# Mutating a minibinder against a Sphingomonas type VI secretion system protein

The target was a type VI secretion system protein from Sphingomonas sp. R-74633.

Target sequence: MSRLGRGVAALSLLLLASLPLAGCKTPKILCFKSSGLGTLAFNSTDASNGGRAVTIDLVFITEKPVFQAISKMKARDYFTNHEQLERDFPKGYRFTQWQVQPGQYLEATAAHAPCNLIGAYIFVNYRGEGEFRQRLGKEKRGTLVLGEKDFKWIPEKG

Starting minibinder: QKKFPKEEVEKVKKMSDEEFLKFYKEFIKKHLKFSDWDKDDEYFFEFFRVANKRLRRIQKKKKK

The predicted pose of the binder on its target:
Amino acid sequence: MSRLGRGVAALSLLLLASLPLAGCKTPKILCFKSSGLGTLAFNSTDASNGGRAVTIDLVFITEKPVFQAISKMKARDYFTNHEQLERDFPKGYRFTQWQVQPGQYLEATAAHAPCNLIGAYIFVNYRGEGEFRQRLGKEKRGTLVLGEKDFKWIPEKG
Amino acid sequence: QKKFPKEEVEKVKKMSDEEFLKFYKEFIKKHLKFSDWDKDDEYFFEFFRVANKRLRRIQKKKKK
Repeated sequence: MSRLGRGVAALSLLLLASLPLAGCKTPKILCFKSSGLGTLAFNSTDASNGGRAVTIDLVFITEKPVFQAISKMKARDYFTNHEQLERDFPKGYRFTQWQVQPGQYLEATAAHAPCNLIGAYIFVNYRGEGEFRQRLGKEKRGTLVLGEKDFKWIPEKG
Repeated sequence: QKKFPKEEVEKVKKMSDEEFLKFYKEFIKKHLKFSDWDKDDEYFFEFFRVANKRLRRIQKKKKK
């Protein structure tokens, strides 16, 4: 009988040992410098992009050469070259893409930014002349308002 | 400087969905000159916080 009690106690200790692993400091190391962006709202006007749909990319950058290249790109350059950038730096950046119609309201959940993030951008594929590039900071939410020839980023404060 | 007034929030809440969508589109047309948004970012921030909540509900109804 005493041997059975020791076996049960040993099994309980093994189960308890697995529980402390859930309390490790892992979450403290993750995502200290990410943008934290979780939600994007797209508020398109009827006149947006001359009545045409636009492509919008949320770009997270984790390697310095990619950041240096992308930070100088107009949206047109980015949309022309981003597939080659992905092949050249397969771990250096990633993106999420949306198509937004004129007059559309769309709200989307952004993917979690990687913890080794060094930069984040929104690119809007307008047809006209312009940079159409928005640098993101640490905001968790924001609204992209799509006008006829340009957009405006409105970050949520707080 | 300017903040989105509490009374405007109450007006938005009382609108029908059709009235709100018309108001929203007219508001955006009126304020397409984005240079003014940099001066009044708190105003537009609060406007879109309120408007996006309403737009989300309207779109949810349409999916039913």

All structures and binding outcomes here were computed, and none has been checked by experiment.

## Design 1: lysine 39 to proline

With the binder's loop residue lysine 39 changed to proline, the predicted hold on the target was looser than that of the reference, meaning the best design so far, here the starting binder. Neither could be placed reliably on the target, so contacts offered no explanation.

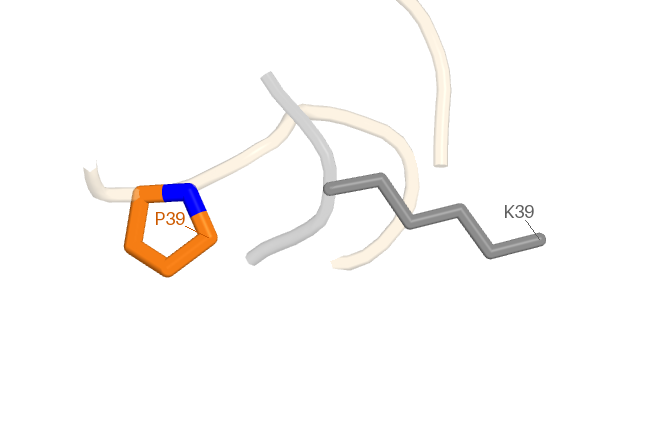
Lysine 39 to proline, with the old binder overlaid on the new pose, the old side chain gray, the new one orange, and no target residue (blue in close-ups) near enough to draw. These views use one predicted model apiece and draw its polar contacts as dashes; some don't hold up in repeat predictions, and the text doesn't count them.

## Design 2: tryptophan 37 to tyrosine, aspartate 38 to glutamate, arginine 49 to glycine, arginine 56 to lysine

Together, these mutations in the binder's loop (37, 38) and third helix (49, 56) were predicted to disfavor binding. The pose remained uncertain. Glycine tends to destabilize helices, but no single mutation could be blamed.

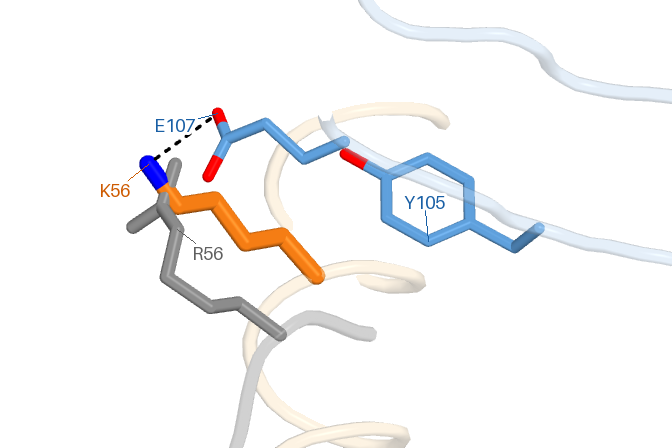
Arginine 56 to lysine, with target Tyr105 and Glu107.

## Design 3: leucine 32 to phenylalanine

When the binder's loop residue leucine 32 became phenylalanine, the modelled interaction was preserved. Neither version had a dependable pose in which to judge the larger ring, and the reference stayed.

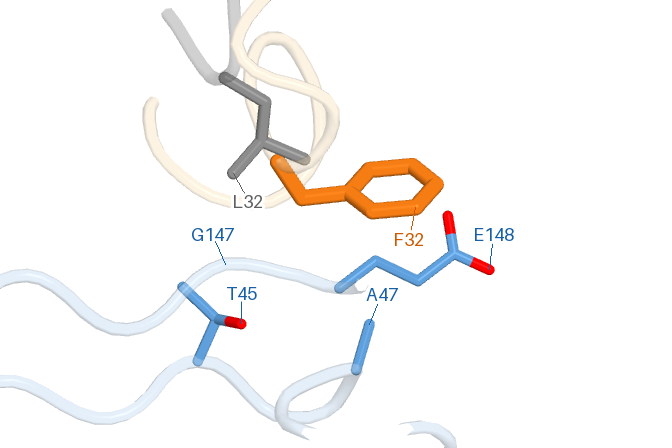
Leucine 32 to phenylalanine, with target Thr45, Ala47, Gly147 and Glu148.

## Design 4: asparagine 52 to valine

The design with asparagine 52 changed to valine, in the third helix, showed poorer predicted binding. Valine lacks the amide's hydrogen-bonding ability, though the unsettled poses could not reveal whether that mattered.

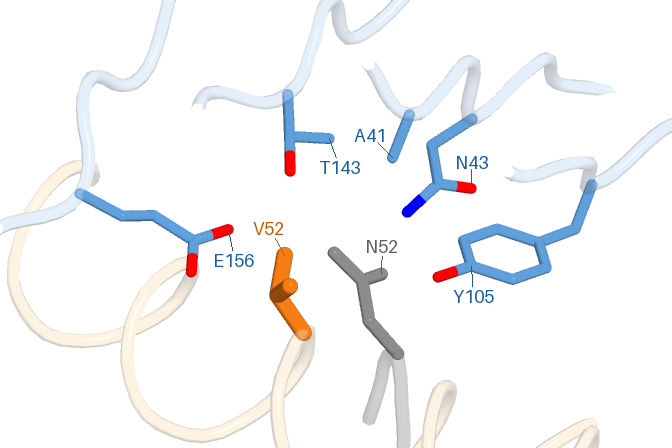
Asparagine 52 to valine, with target Asn43, Tyr105 and Thr143.

## Design 5: asparagine 52 to lysine

The binder bearing asparagine 52 to lysine underperformed the reference in the predictions. Its placement was again unreliable, but the result suggested that simply being polar was not enough at this position.

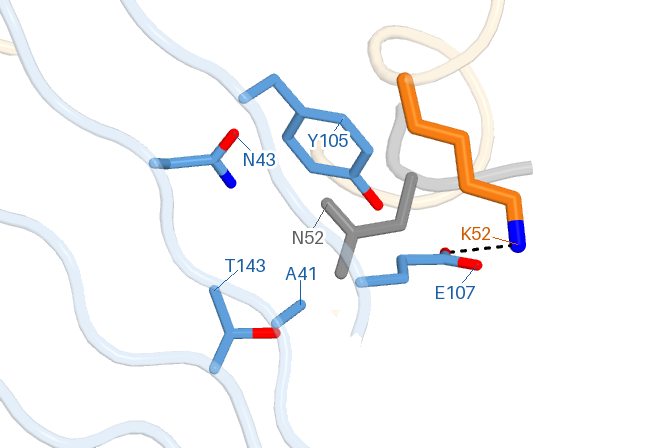
Asparagine 52 to lysine, with target Asn43, Tyr105, Glu107 and Thr143.

## Design 6: phenylalanine 48 to serine

The form with phenylalanine 48 changed to serine was predicted to perform worse than the reference. A large hydrophobic group in the third helix had given way to a small polar one, with no trustworthy contacts to interpret.

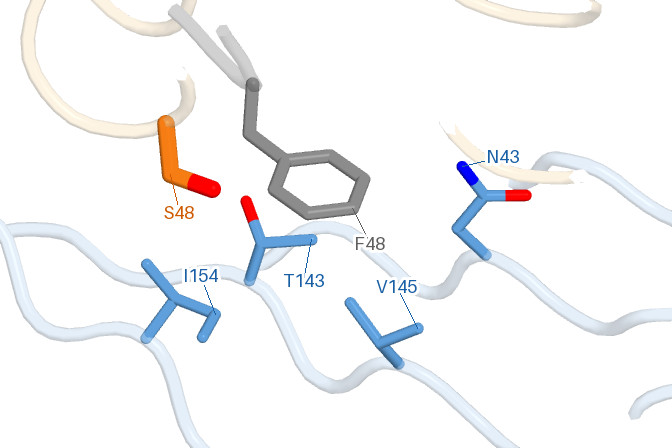
Phenylalanine 48 to serine, with target Asn43, Thr143, Val145 and Ile154.

## Design 7: phenylalanine 48 to leucine

With phenylalanine 48 changed to leucine, the computed hold was looser than the reference's. Keeping the position hydrophobic did not suffice, and the uncertain pose left the cause open.

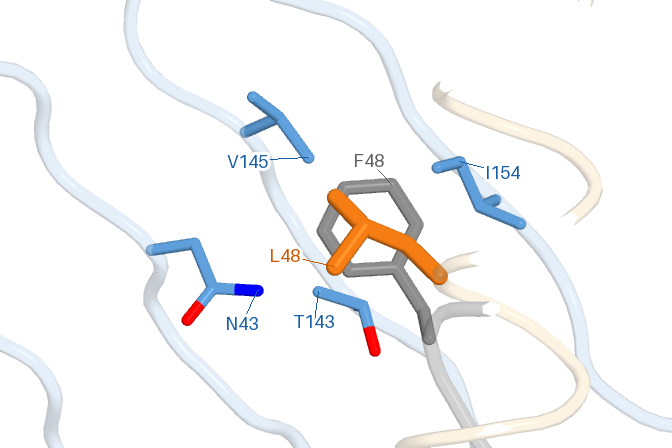
Phenylalanine 48 to leucine, with target Asn43, Thr143, Val145 and Ile154.

## Design 8: glutamate 42 to arginine

Changing glutamate 42 to arginine, early in the third helix, had a neutral influence on predicted binding. The charge reversal left the pose unresolved, and the starting binder remained the reference.

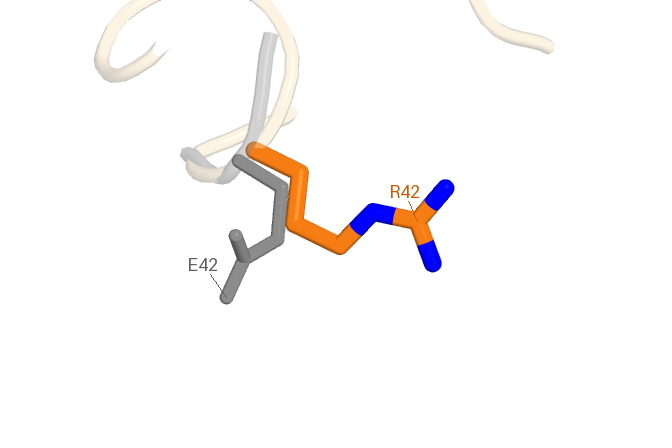
Glutamate 42 to arginine, with the old binder overlaid on the new pose and no target residue near enough to draw.

## Design 9: phenylalanine 45 to valine

When phenylalanine 45 became valine, the predicted interaction was strengthened. The binder now settled into a credible pose, with Val45 in its third helix resting against the target's Ile154, a natural hydrophobic pairing. The bulkier ring may have hindered this arrangement, although there was no reliable earlier pose to compare. This design became the reference.

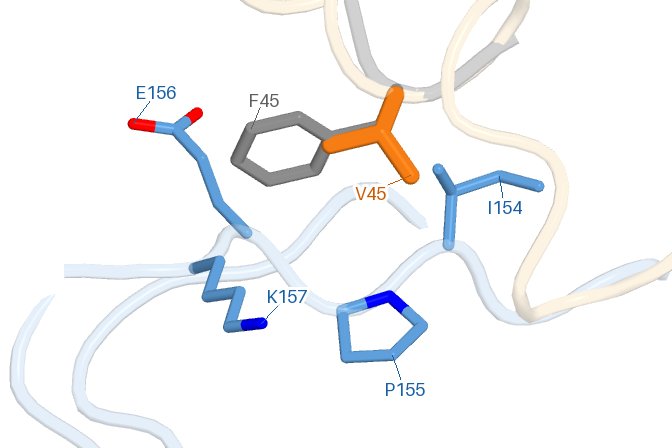
Phenylalanine 45 to valine, with target Ile154, Pro155, Glu156 and Lys157.

## Design 10: lysine 39 to arginine

The design with lysine 39 changed to arginine showed poorer predicted binding. The binder's Lys39 had no consistent contact with the target, yet with arginine the whole pose became uncertain. Contacts did not explain this. Since proline had also fared badly, the position may have influenced the loop's shape.

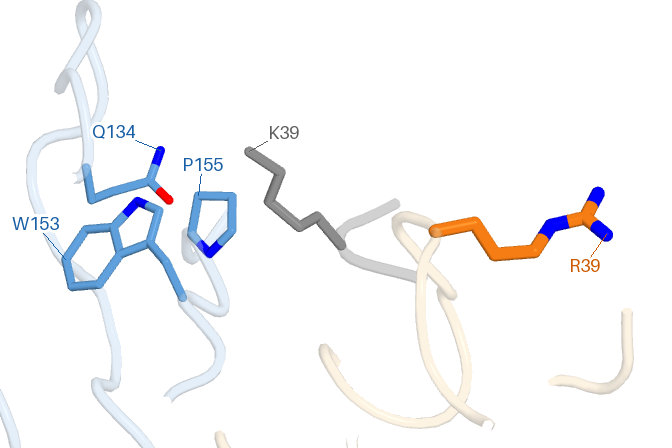
Lysine 39 to arginine, with the variant overlaid on the earlier design's pose and target Gln134, Trp153 and Pro155 drawn.

## Design 11: leucine 55 to methionine

The binder bearing leucine 55 to methionine was predicted to outperform the reference. Both side chains, in the third helix, lay against the target's Tyr105, but the pose shifted.

In the binder's second helix, Tyr24 gained contact with target Thr45, and Ile28 with target Val145. The binder's Leu32 moved from target Thr45 to Phe151, while its Trp37 left target Val145 and Lys152. Flexible, unbranched methionine may have let the binder reseat itself while staying on the tyrosine ring. Met55 was carried forward.

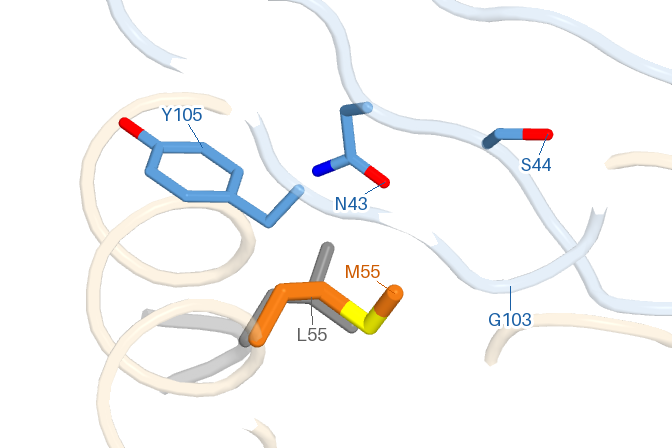
Leucine 55 to methionine, with the old binder overlaid on the new pose and target Asn43, Ser44, Gly103 and Tyr105 drawn.

## Design 12: asparagine 52 to leucine

The form with asparagine 52 changed to leucine performed far worse than the reference in the modelling. The binder's Asn52 had hydrogen-bonded to target Asn43 and Thr143 while touching Tyr105. With leucine, no reliable pose remained.

Leucine is similar in size but cannot make those bonds. Together with the valine and lysine results, this suggested a site that needed a short side chain able to both donate and accept hydrogen bonds.

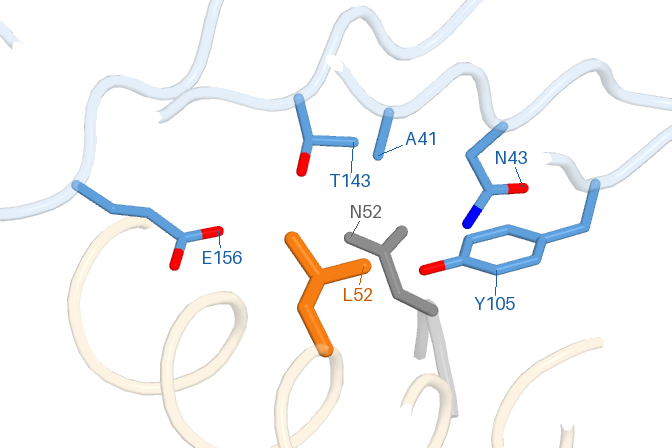
Asparagine 52 to leucine, with target Asn43, Tyr105 and Thr143.

## Design 13: lysine 25 to arginine, phenylalanine 48 to valine, alanine 51 to threonine, arginine 56 to lysine

With these mutations together, the predicted hold was firmer than the reference's. In the binder's second helix, Arg25 kept lysine's salt bridge to target Asp46 and also reached Ala47. In the third, Val48 stayed on target Ile154 but gave up phenylalanine's contact with Val145. Thr51, like alanine, only grazed target Asn43. Lys56 retained the contact with target Tyr105 and the salt bridge to Glu107, and now lay against that glutamate too.

Elsewhere, the binder's Met55 gained target Gly103 and its Val45 lost contact with target Glu156. The group may have fitted more snugly while keeping its charge pairs, but no mutation could be credited alone. All four entered the new reference.

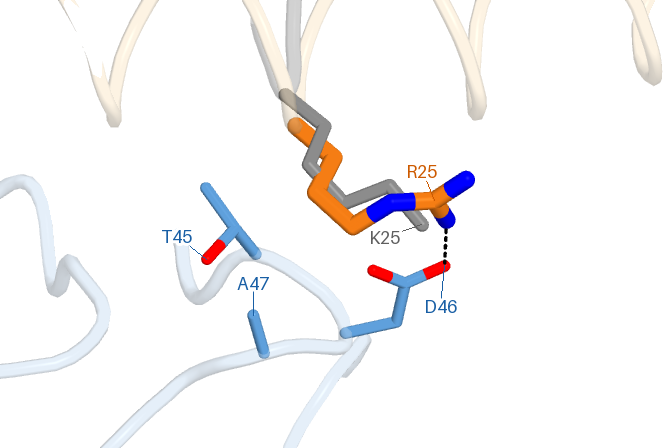
Lysine 25 to arginine, with target Thr45, Asp46 and Ala47.

## Design 14: arginine 25 to tyrosine, phenylalanine 34 to tyrosine, valine 48 to leucine, asparagine 52 to lysine

This combination strongly disfavored predicted binding, and the binder no longer had a dependable placement. Tyrosine at 25 could not replace the salt bridge to target Asp46, and lysine at 52 removed the amide that had bonded to target Asn43 and Thr143. The other mutations enlarged residues beside target Ile154: Val48 and the loop's Phe34, which had also touched target Lys152.

Lys52 and Leu48 had each fared poorly in the starting binder, making them suspects, but the blame could not be apportioned.

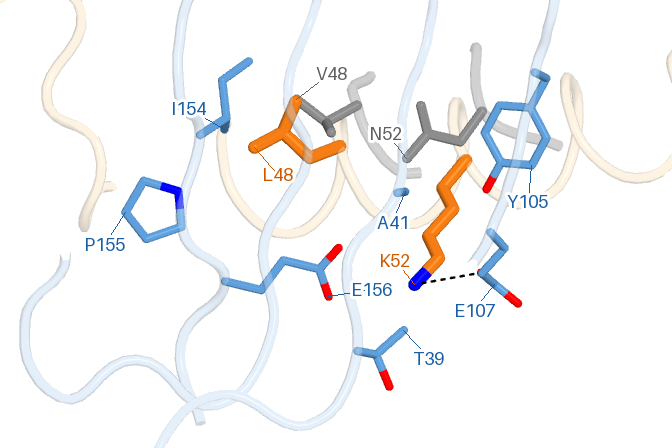
Asparagine 52 to lysine and valine 48 to leucine, with target Tyr105, Glu107, Ile154 and Glu156.

## Design 15: leucine 32 to phenylalanine

When leucine 32 became phenylalanine in the current reference, the computed interaction was weakened. The ring kept leucine's contacts with target Asp150, Phe151 and Lys152 and added Gly147, while the binder's Val48 gained target Thr143.

More contact did not mean a better design. The rigid ring may have suited this site less well, a cost that could have gone unseen in design 3, before the pose had settled.

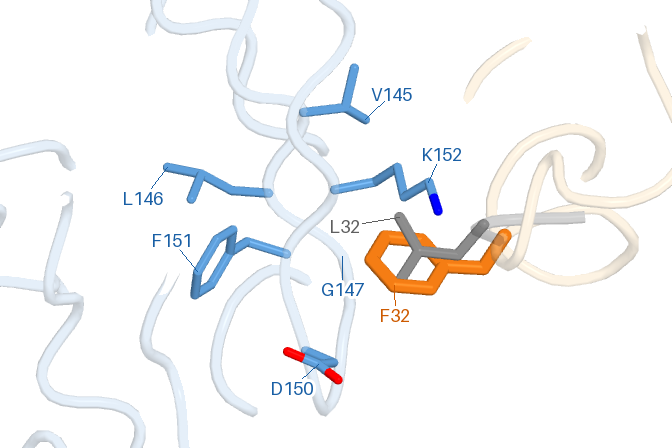
Leucine 32 to phenylalanine, with target Gly147, Asp150, Phe151 and Lys152.

## Design 16: tyrosine 24 to tryptophan

The design with tyrosine 24 changed to tryptophan, in the second helix, showed better predicted binding. Like tyrosine, Trp24 hydrogen-bonded to target Asn43 and lay against Asn43 and Thr45, but it also reached Val145. The binder's Val48 picked up target Thr143 as well. The larger indole probably covered more hydrophobic surface without sacrificing the polar contact. This became the reference.

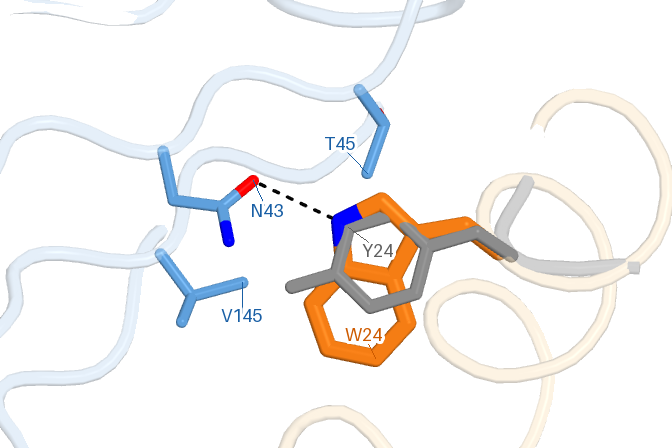
Tyrosine 24 to tryptophan, with target Asn43, Thr45 and Val145.

## Design 17: leucine 32 to phenylalanine

The binder bearing leucine 32 to phenylalanine, now alongside Trp24, underperformed the reference in the predictions. Leucine had nestled against target Asp150, Phe151 and Lys152, whereas the ring merely brushed Asp150. Having both gained and lost contacts here without ever improving a design, phenylalanine appeared to be the poorer shape for this site.

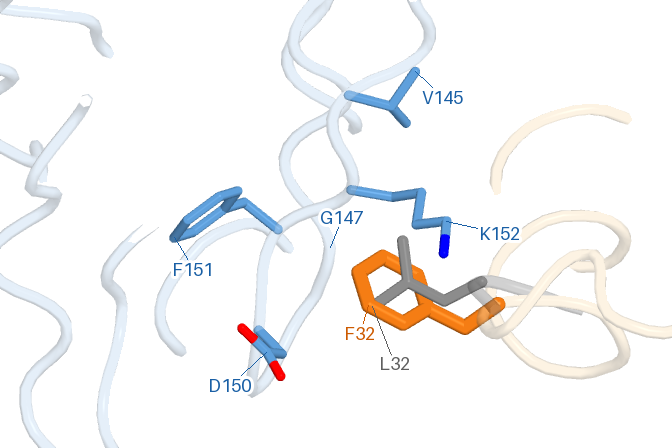
Leucine 32 to phenylalanine, with target Val145, Gly147, Asp150, Phe151 and Lys152.

## Design 18: phenylalanine 44 to valine

The form with phenylalanine 44 changed to valine, in the third helix, was predicted to perform worse than the reference. Both side chains touched target Ile154, and the binder's Trp37 gained contact with target Lys152 and Ile154. These contacts did not explain the decline, though valine may have left space that Trp37 filled imperfectly. The substitution that helped at position 45 did not transfer to its neighbor.

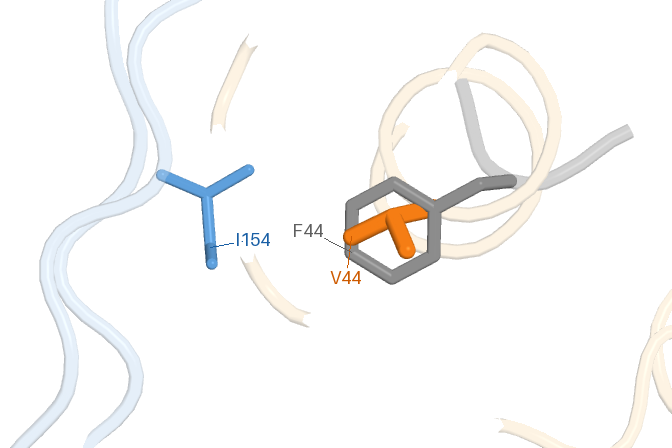
Phenylalanine 44 to valine, with target Ile154.

## The final design

Design 16 was the best overall, with a confidently modelled interface and far better predicted binding than the start. It carried Trp24, Arg25, Val45, Val48, Thr51, Met55 and Lys56.

Final sequence: QKKFPKEEVEKVKKMSDEEFLKFWREFIKKHLKFSDWDKDDEYFVEFVRVTNKRMKRIQKKKKK

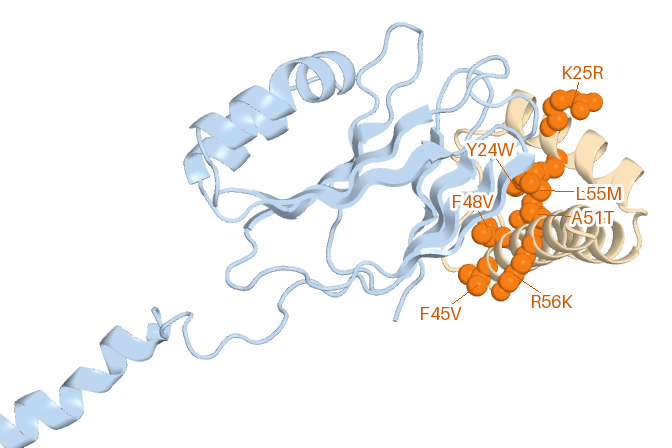
The final complex, with the target pale blue, the binder pale orange, and side chains that differ from the start as orange spheres.

## What the target wants from a binder

The predictions favored a short amide at binder position 52, hydrogen-bonded to Asn43 and Thr143 on the target's strands. The binder's Trp24 and, in the final model, Thr51 also bonded to target Asn43.

Around this polar center, they favored well-fitted hydrophobic side chains. The binder's Trp24 and Ile28 covered target Thr45 and Val145, its Leu32 met target Phe151, and its Phe34, Phe44 and Val48 gathered around target Ile154. Flexible methionine suited binder position 55, against target Gly103 and Tyr105. Valine was preferred to phenylalanine at binder position 45, although it was no longer among the final contacts.

The favored design also paired positive binder residues with the target's acids: Arg25 with Asp46, Arg49 with Glu156 and Lys56 with Glu107. Its Lys33 made a backbone hydrogen bond to target Lys152, and its Gln59 bonded to the backbone of target Tyr105. None of these was tested by a single mutation.

In the binder, the predictions argued most clearly against replacing Asn52. They also disfavored phenylalanine at 32 once the pose had settled, valine at 44, proline or arginine at 39, and serine or leucine at 48 in the starting binder. Fit and hydrogen-bonding chemistry appeared to matter more than simply adding contacts.